The target is an ATP cone domain-containing protein from Eubacteriales.

Target sequence: MEKIIKRDGSIERFSKAKIEDAVYKSTINSENGIDKKLGKEIAKKVEEIFKSKQKVLTVEEIQDLVEVLLMESDRKDVAKHYIEKKELV

Starting binder sequence: MVELVREALRDPDLRRQYEAFLREVGGESPEDREDFIRLAGLMIAGDMDEASKLYMKMKKKHPRFYENWRLFRRLRRRLRRKVRELQAQ

Here is the predicted structure of the unmutated complex.
Amino acid sequence: MEKIIKRDGSIERFSKAKIEDAVYKSTINSENGIDKKLGKEIAKKVEEIFKSKQKVLTVEEIQDLVEVLLMESDRKDVAKHYIEKKELV
Amino acid sequence: MVELVREALRDPDLRRQYEAFLREVGGESPEDREDFIRLAGLMIAGDMDEASKLYMKMKKKHPRFYENWRLFRRLRRRLRRKVRELQAQ
Repeated sequence: MEKIIKRDGSIERFSKAKIEDAVYKSTINSENGIDKKLGKEIAKKVEEIFKSKQKVLTVEEIQDLVEVLLMESDRKDVAKHYIEKKELV
Repeated sequence: MVELVREALRDPDLRRQYEAFLREVGGESPEDREDFIRLAGLMIAGDMDEASKLYMKMKKKHPRFYENWRLFRRLRRRLRRKVRELQAQ
């Protein structure tokens, strides 16, 4: 089972579902509409990259991967909302 | 937006964080310094089409930038807050 390190050093299980949900929520407010498929694609890619690493990733490294994968995707509108939501609190 | 980011970097703590990021990425040339300021400004302004283009250029030029996306994201979050303070004056 894949594990991640939280900012405080504690350990949590990797959850594709959390990534899927976060991306899905960002599609709701996006110009090009709601998309459930994007979150699944991003979460799968994050999992693949995670499994290819030889170390446990931090929560922040997971957030980094989601951000850059969205910026590299066809949905720049979702990337905007995902990033702004995380930065504006 | 780029000019507000430059103004925000007059803050000594933010400038120190920016310089540390540049050293970690290996992006200390004048051109690199300007590109990272532009990228931050584009992302804060929400111009994700232009931000993505510049991101792709910087990723190709500086592999360590991609590896240290967390540092840039943290800096960008602080820059966004400072810019909002400057806009409120």

Every structure and binding effect here is predicted by computer, and none is measured in a laboratory.

## Round 1: Lys59Ile

We begin with Lys59Ile, in the binder's fourth helix, and the predicted effect is negative. Lysine forms a salt bridge with the target's Glu72. Isoleucine, shorter and uncharged, finds no lasting contact, so the lost bridge is the likely cost.

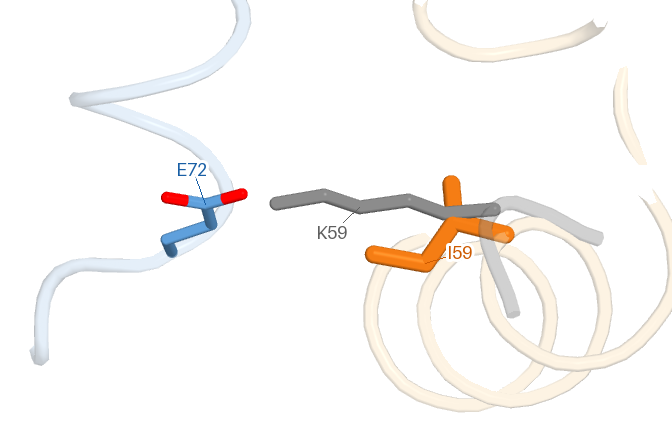
Lys59Ile beside target Glu72, with the old side chain gray, the new one orange and the target blue. Here and below, any dashes link polar atoms that lie close in one sampled model; the text counts only contacts that most of the models share.

## Round 2: Ala51Asn and Ser52Asp

Together, Ala51Asn and Ser52Asp in helix 4 are expected to reduce affinity. Position 51 only grazes target Met71 either way. Aspartate gains a salt bridge to target Lys76 but loses serine's hydrogen bond to the Met71 backbone, perhaps a poor trade.

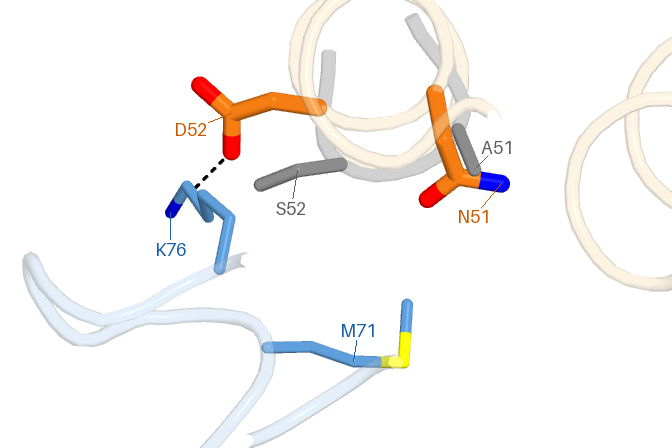
Ser52Asp and Ala51Asn with target Met71 and Lys76.

## Round 3: Tyr55Ile and Arg73Lys

For Tyr55Ile in helix 4 with Arg73Lys in helix 5, the predicted effect is negative. Lysine preserves the bridge to target Asp64. Tyrosine spans the target's Val68, Met71 and Glu72, whereas isoleucine reaches only Met71. Thinner packing is a plausible cause, though either mutation could contribute.

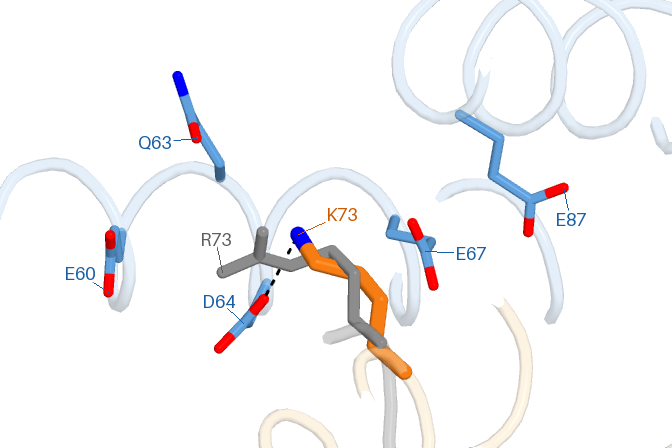
Arg73Lys near target Glu60, Asp64 and Glu67.

## Round 4: Met43Arg and Tyr66Leu

Met43Arg in helix 3 and Tyr66Leu in helix 5 are expected to reduce affinity. Leucine still meets target Val68, and arginine stays against target Met71 while adding a bridge to Glu67. But the binder's Ser52 and Trp69 lose their hydrogen bonds, which may outweigh that gain. We keep the starting design.

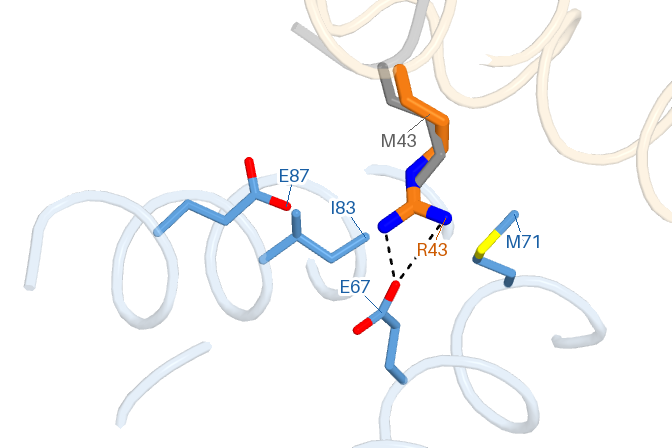
Met43Arg near target Glu67 and Met71.

## Round 5: Ala40Leu and Arg70Asn

Next come Ala40Leu in helix 3 and Arg70Asn in helix 5. The predicted effect is positive, and we carry both forward. Position 40 has no lasting target contact before or after. Arginine 70 rests against target Glu60 and hydrogen-bonds through its backbone to Asp64, which asparagine merely brushes. These contacts don't explain the gain.

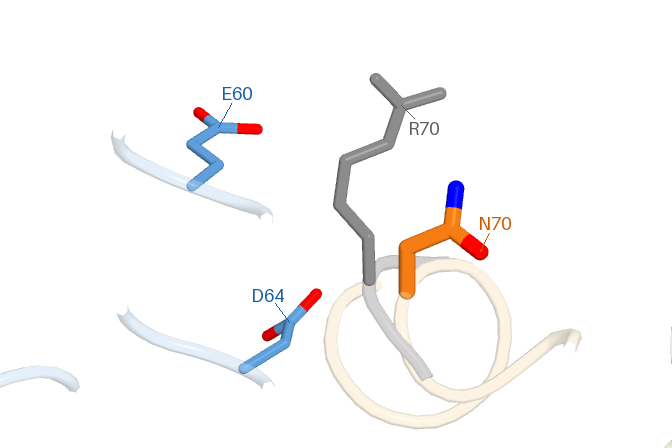
Arg70Asn with target Glu60 and Asp64.

## Round 6: Trp69Tyr

Trp69Tyr, in helix 5, is expected to enhance affinity and joins the best design so far. Both rings lie against the target's Asp64, Glu67, Val68 and Met71. Tyrosine also hydrogen-bonds to Glu67, as tryptophan does at the start but not after round 5. The smaller ring may combine packing and hydrogen bonding more comfortably.

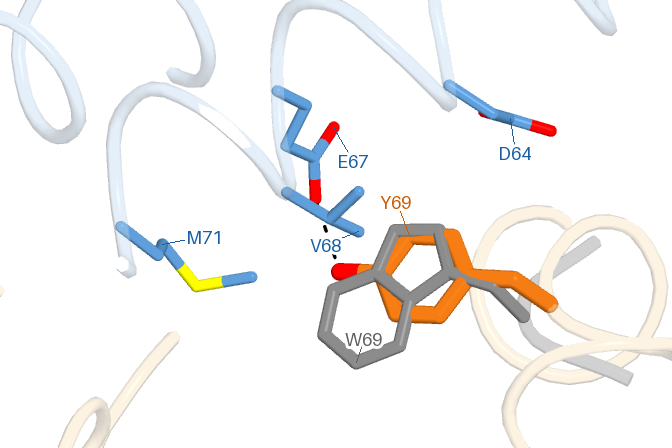
Trp69Tyr with target Asp64, Glu67, Val68 and Met71.

## Round 7: Arg76Phe

Further along helix 5, Arg76Phe has a strongly negative predicted effect. Arginine bridges the target's Glu67 and Glu87, while phenylalanine leans on its Ile83. A hydrophobic contact apparently cannot replace a positive charge between these acids.

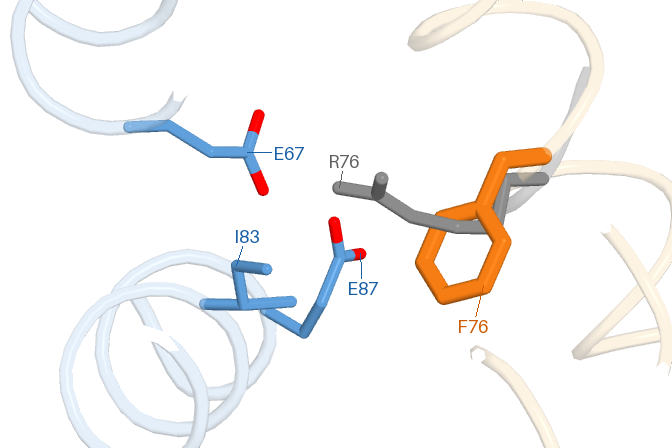
Arg76Phe with target Glu67, Ile83 and Glu87.

## Round 8: Tyr69Val

Tyr69Val is expected to reduce affinity sharply. Valine still touches target Asp64 and Val68, but it loses Met71 and Glu67, hydrogen bond included. This site seems to need more reach than a small branched side chain offers.

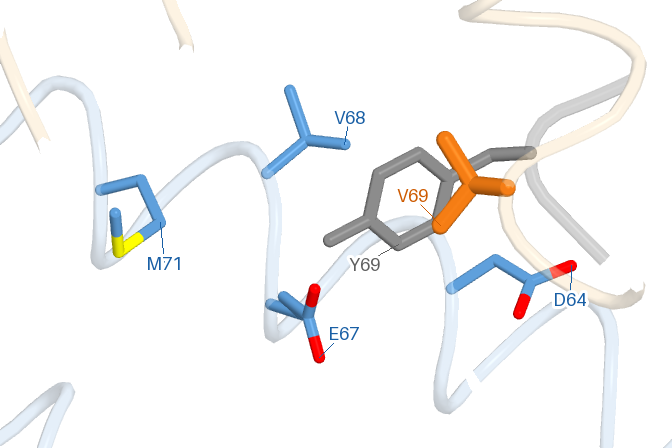
Tyr69Val with target Asp64, Glu67, Val68 and Met71.

## Round 9: Met43Asn and Tyr69Lys

With Met43Asn and Tyr69Lys, the predicted effect is strongly negative. Both original residues lie against target Met71, and polar replacements may suit that hydrophobic spot poorly. The variant cannot be placed reliably on the target, so its contacts are unknown.

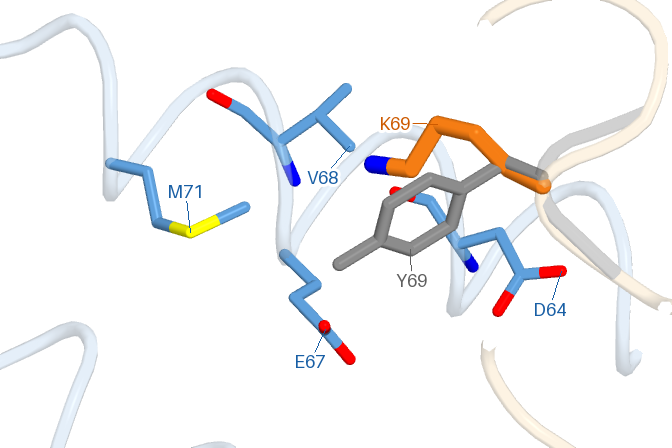
Tyr69Lys, overlaid on the earlier design's pose, with target Asp64, Glu67, Val68 and Met71.

## Round 10: Met48Phe

Back in helix 4, Met48Phe leaves predicted affinity about the same, so methionine stays. Either side chain meets the target's Met71, Lys76, Lys80 and Ile83, suggesting room for more than one large hydrophobic shape.

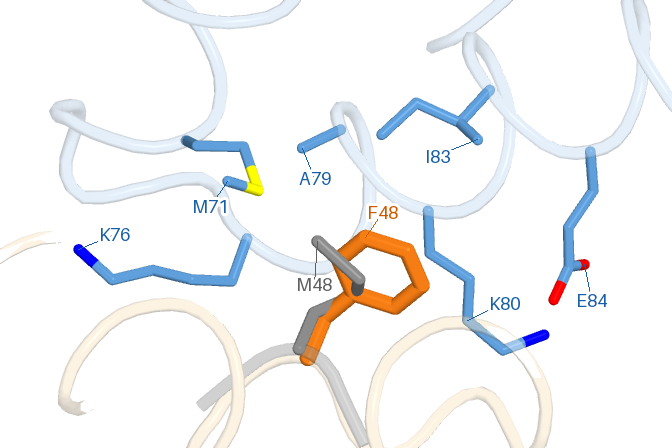
Met48Phe near target Met71, Lys76, Lys80 and Ile83.

## Round 11: Asp49Ser

Next door, the predicted effect of Asp49Ser is neutral, and we keep aspartate. Both residues only skim target Lys76. With no salt bridge to lose, the charge probably contributes little.

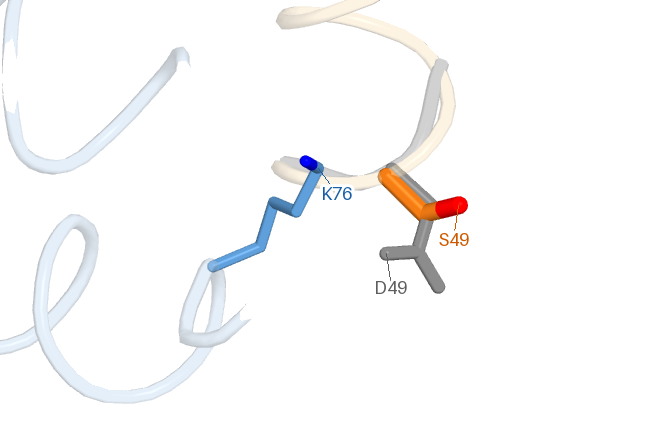
Asp49Ser with target Lys76.

## Round 12: Arg73Gln and Arg76Lys

Combining Arg73Gln and Arg76Lys is expected to reduce affinity greatly. In the best design so far, Arg73 bridges target Glu60 and Asp64, and Arg76 bridges target Glu67 and Glu87. Glutamine has no charge, and lysine lacks arginine's broad hydrogen-bonding tip. Either might disrupt this network, but the modelled complex is too uncertain to show how.

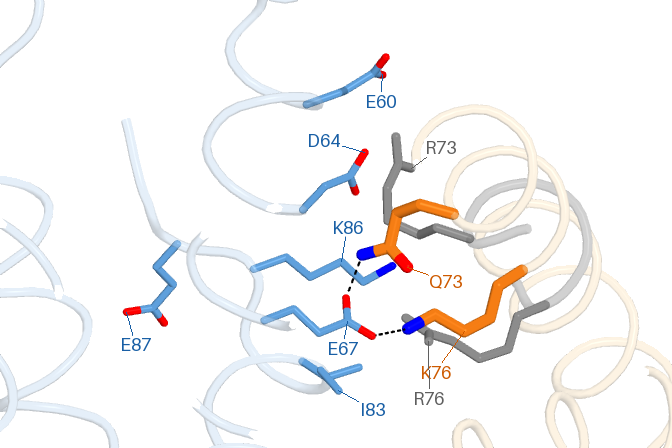
Arg73Gln and Arg76Lys near target Glu60, Asp64, Glu67 and Glu87.

## Round 13: Arg74Asn and Arg77Lys

On the same helix, Arg74Asn with Arg77Lys has a neutral predicted effect, and neither is kept. Asparagine gives up a bridge to target Glu60. Lysine maintains contact with target Glu87, though it sits near the like-charged Arg7 of the target. The Glu60 bridge looks dispensable.

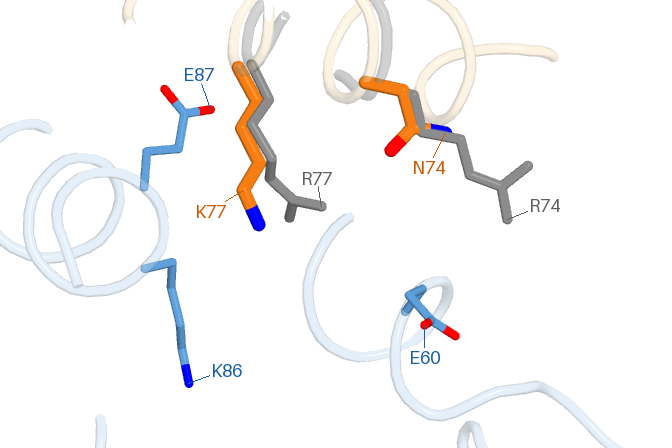
Arg77Lys and Arg74Asn with target Glu60, Lys86 and Glu87.

## Round 14: Met56Ala and Arg80Lys

Met56Ala in helix 4 and Arg80Lys in helix 5 are expected to reduce affinity. Alanine loses methionine's contact with target Glu72. Lysine keeps the bridge to target Glu87, but not arginine's packing against Glu87 and Leu88. Binder Ser52 also loses its hydrogen bond, and any of these losses could matter.

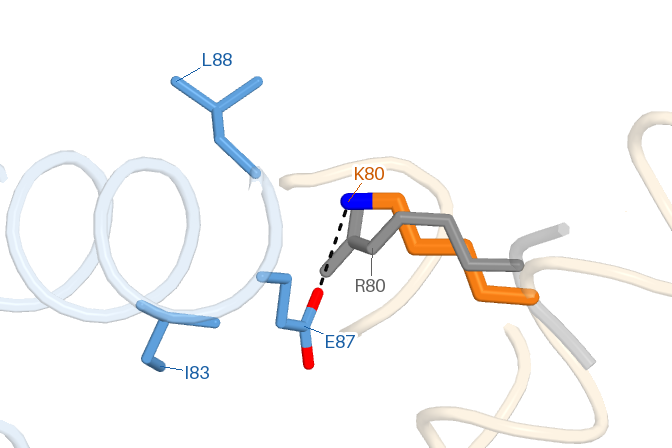
Arg80Lys with target Ile83, Glu87 and Leu88.

## Round 15: Tyr55Met

Predicted affinity hardly moves with Tyr55Met, so tyrosine stays. Methionine lets go of target Glu72 but covers both Val68 and Met71, unlike isoleucine in round 3. Hydrophobic reach may matter more here than the ring itself.

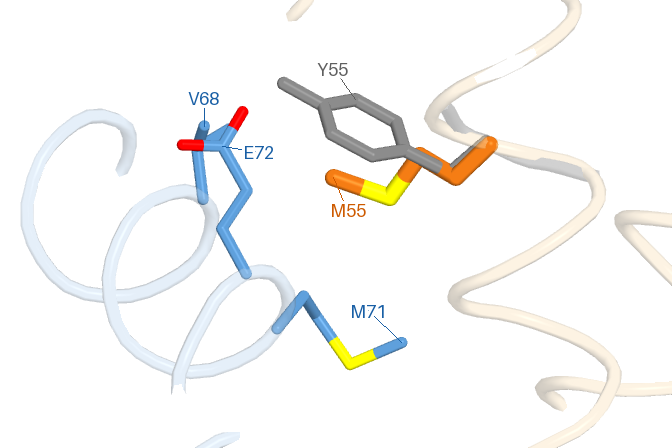
Tyr55Met with target Val68, Met71 and Glu72.

## Round 16: Lys60Arg and Asn70Arg

For the binder's Lys60Arg, in helix 4, and Asn70Arg, the predicted effect is neutral, and we adopt neither. Position 60 makes no lasting target contact either way. Arginine 70 swaps a faint touch on target Asp64 for a bridge to Glu60. Its harmless return hints that Ala40Leu matters in round 5, although that mutation is never tested alone.

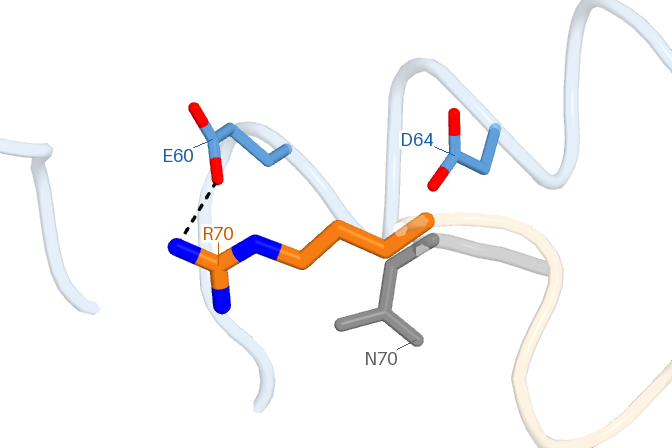
Asn70Arg with target Glu60 and Asp64.

## Round 17: Arg74Leu

Arg74Leu is expected to leave affinity essentially unchanged, and arginine stays. Leucine drops the bridge to target Glu60 and puts nothing in its place, again suggesting that this bridge adds little.

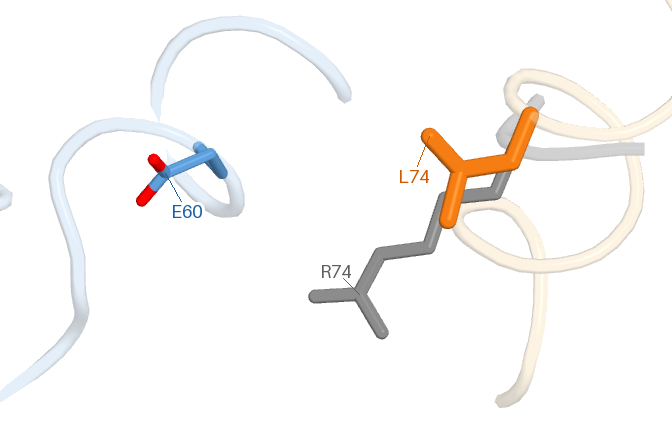
Arg74Leu with target Glu60.

## What the predictions favor

The best design overall comes from round 6 and carries Ala40Leu, Trp69Tyr and Arg70Asn. Its interface is modelled with confidence, and the mutations together are expected to enhance affinity greatly over the start.

Final binder sequence: MVELVREALRDPDLRRQYEAFLREVGGESPEDREDFIRLLGLMIAGDMDEASKLYMKMKKKHPRFYENYNLFRRLRRRLRRKVRELQAQ

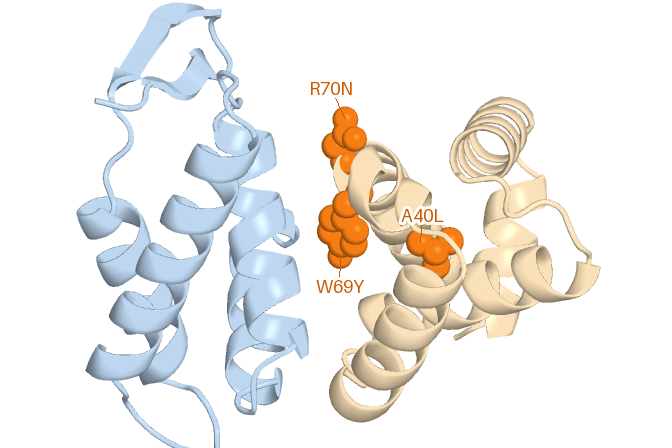
The final complex, with the target pale blue, the binder pale orange and the mutated side chains as orange spheres.

So what does this target want? First, the predictions favor hydrophobic cover over its Val68 and Met71. At binder position 69, the best residue tried is tyrosine, which also hydrogen-bonds to target Glu67. Position 55 accepts tyrosine or methionine, and position 48 methionine or phenylalanine, with the binder's Met43 and Tyr66 completing the patch.

Second, they favor positive charge at particular acids: binder Arg76 between target Glu67 and Glu87, and binder Lys59 at target Glu72. The binder's Arg73, Arg80, Ser52, Met56 and Leu40 also look worth keeping, though that evidence comes from paired mutations. Binder positions 49 and 74 are tolerant, and bridges to target Glu60 seem optional.

The changes to avoid, on these predictions, are shrinking position 69, replacing the charges at 59 or 76 with hydrophobic side chains, and adding salt bridges at the expense of existing packing and hydrogen bonds.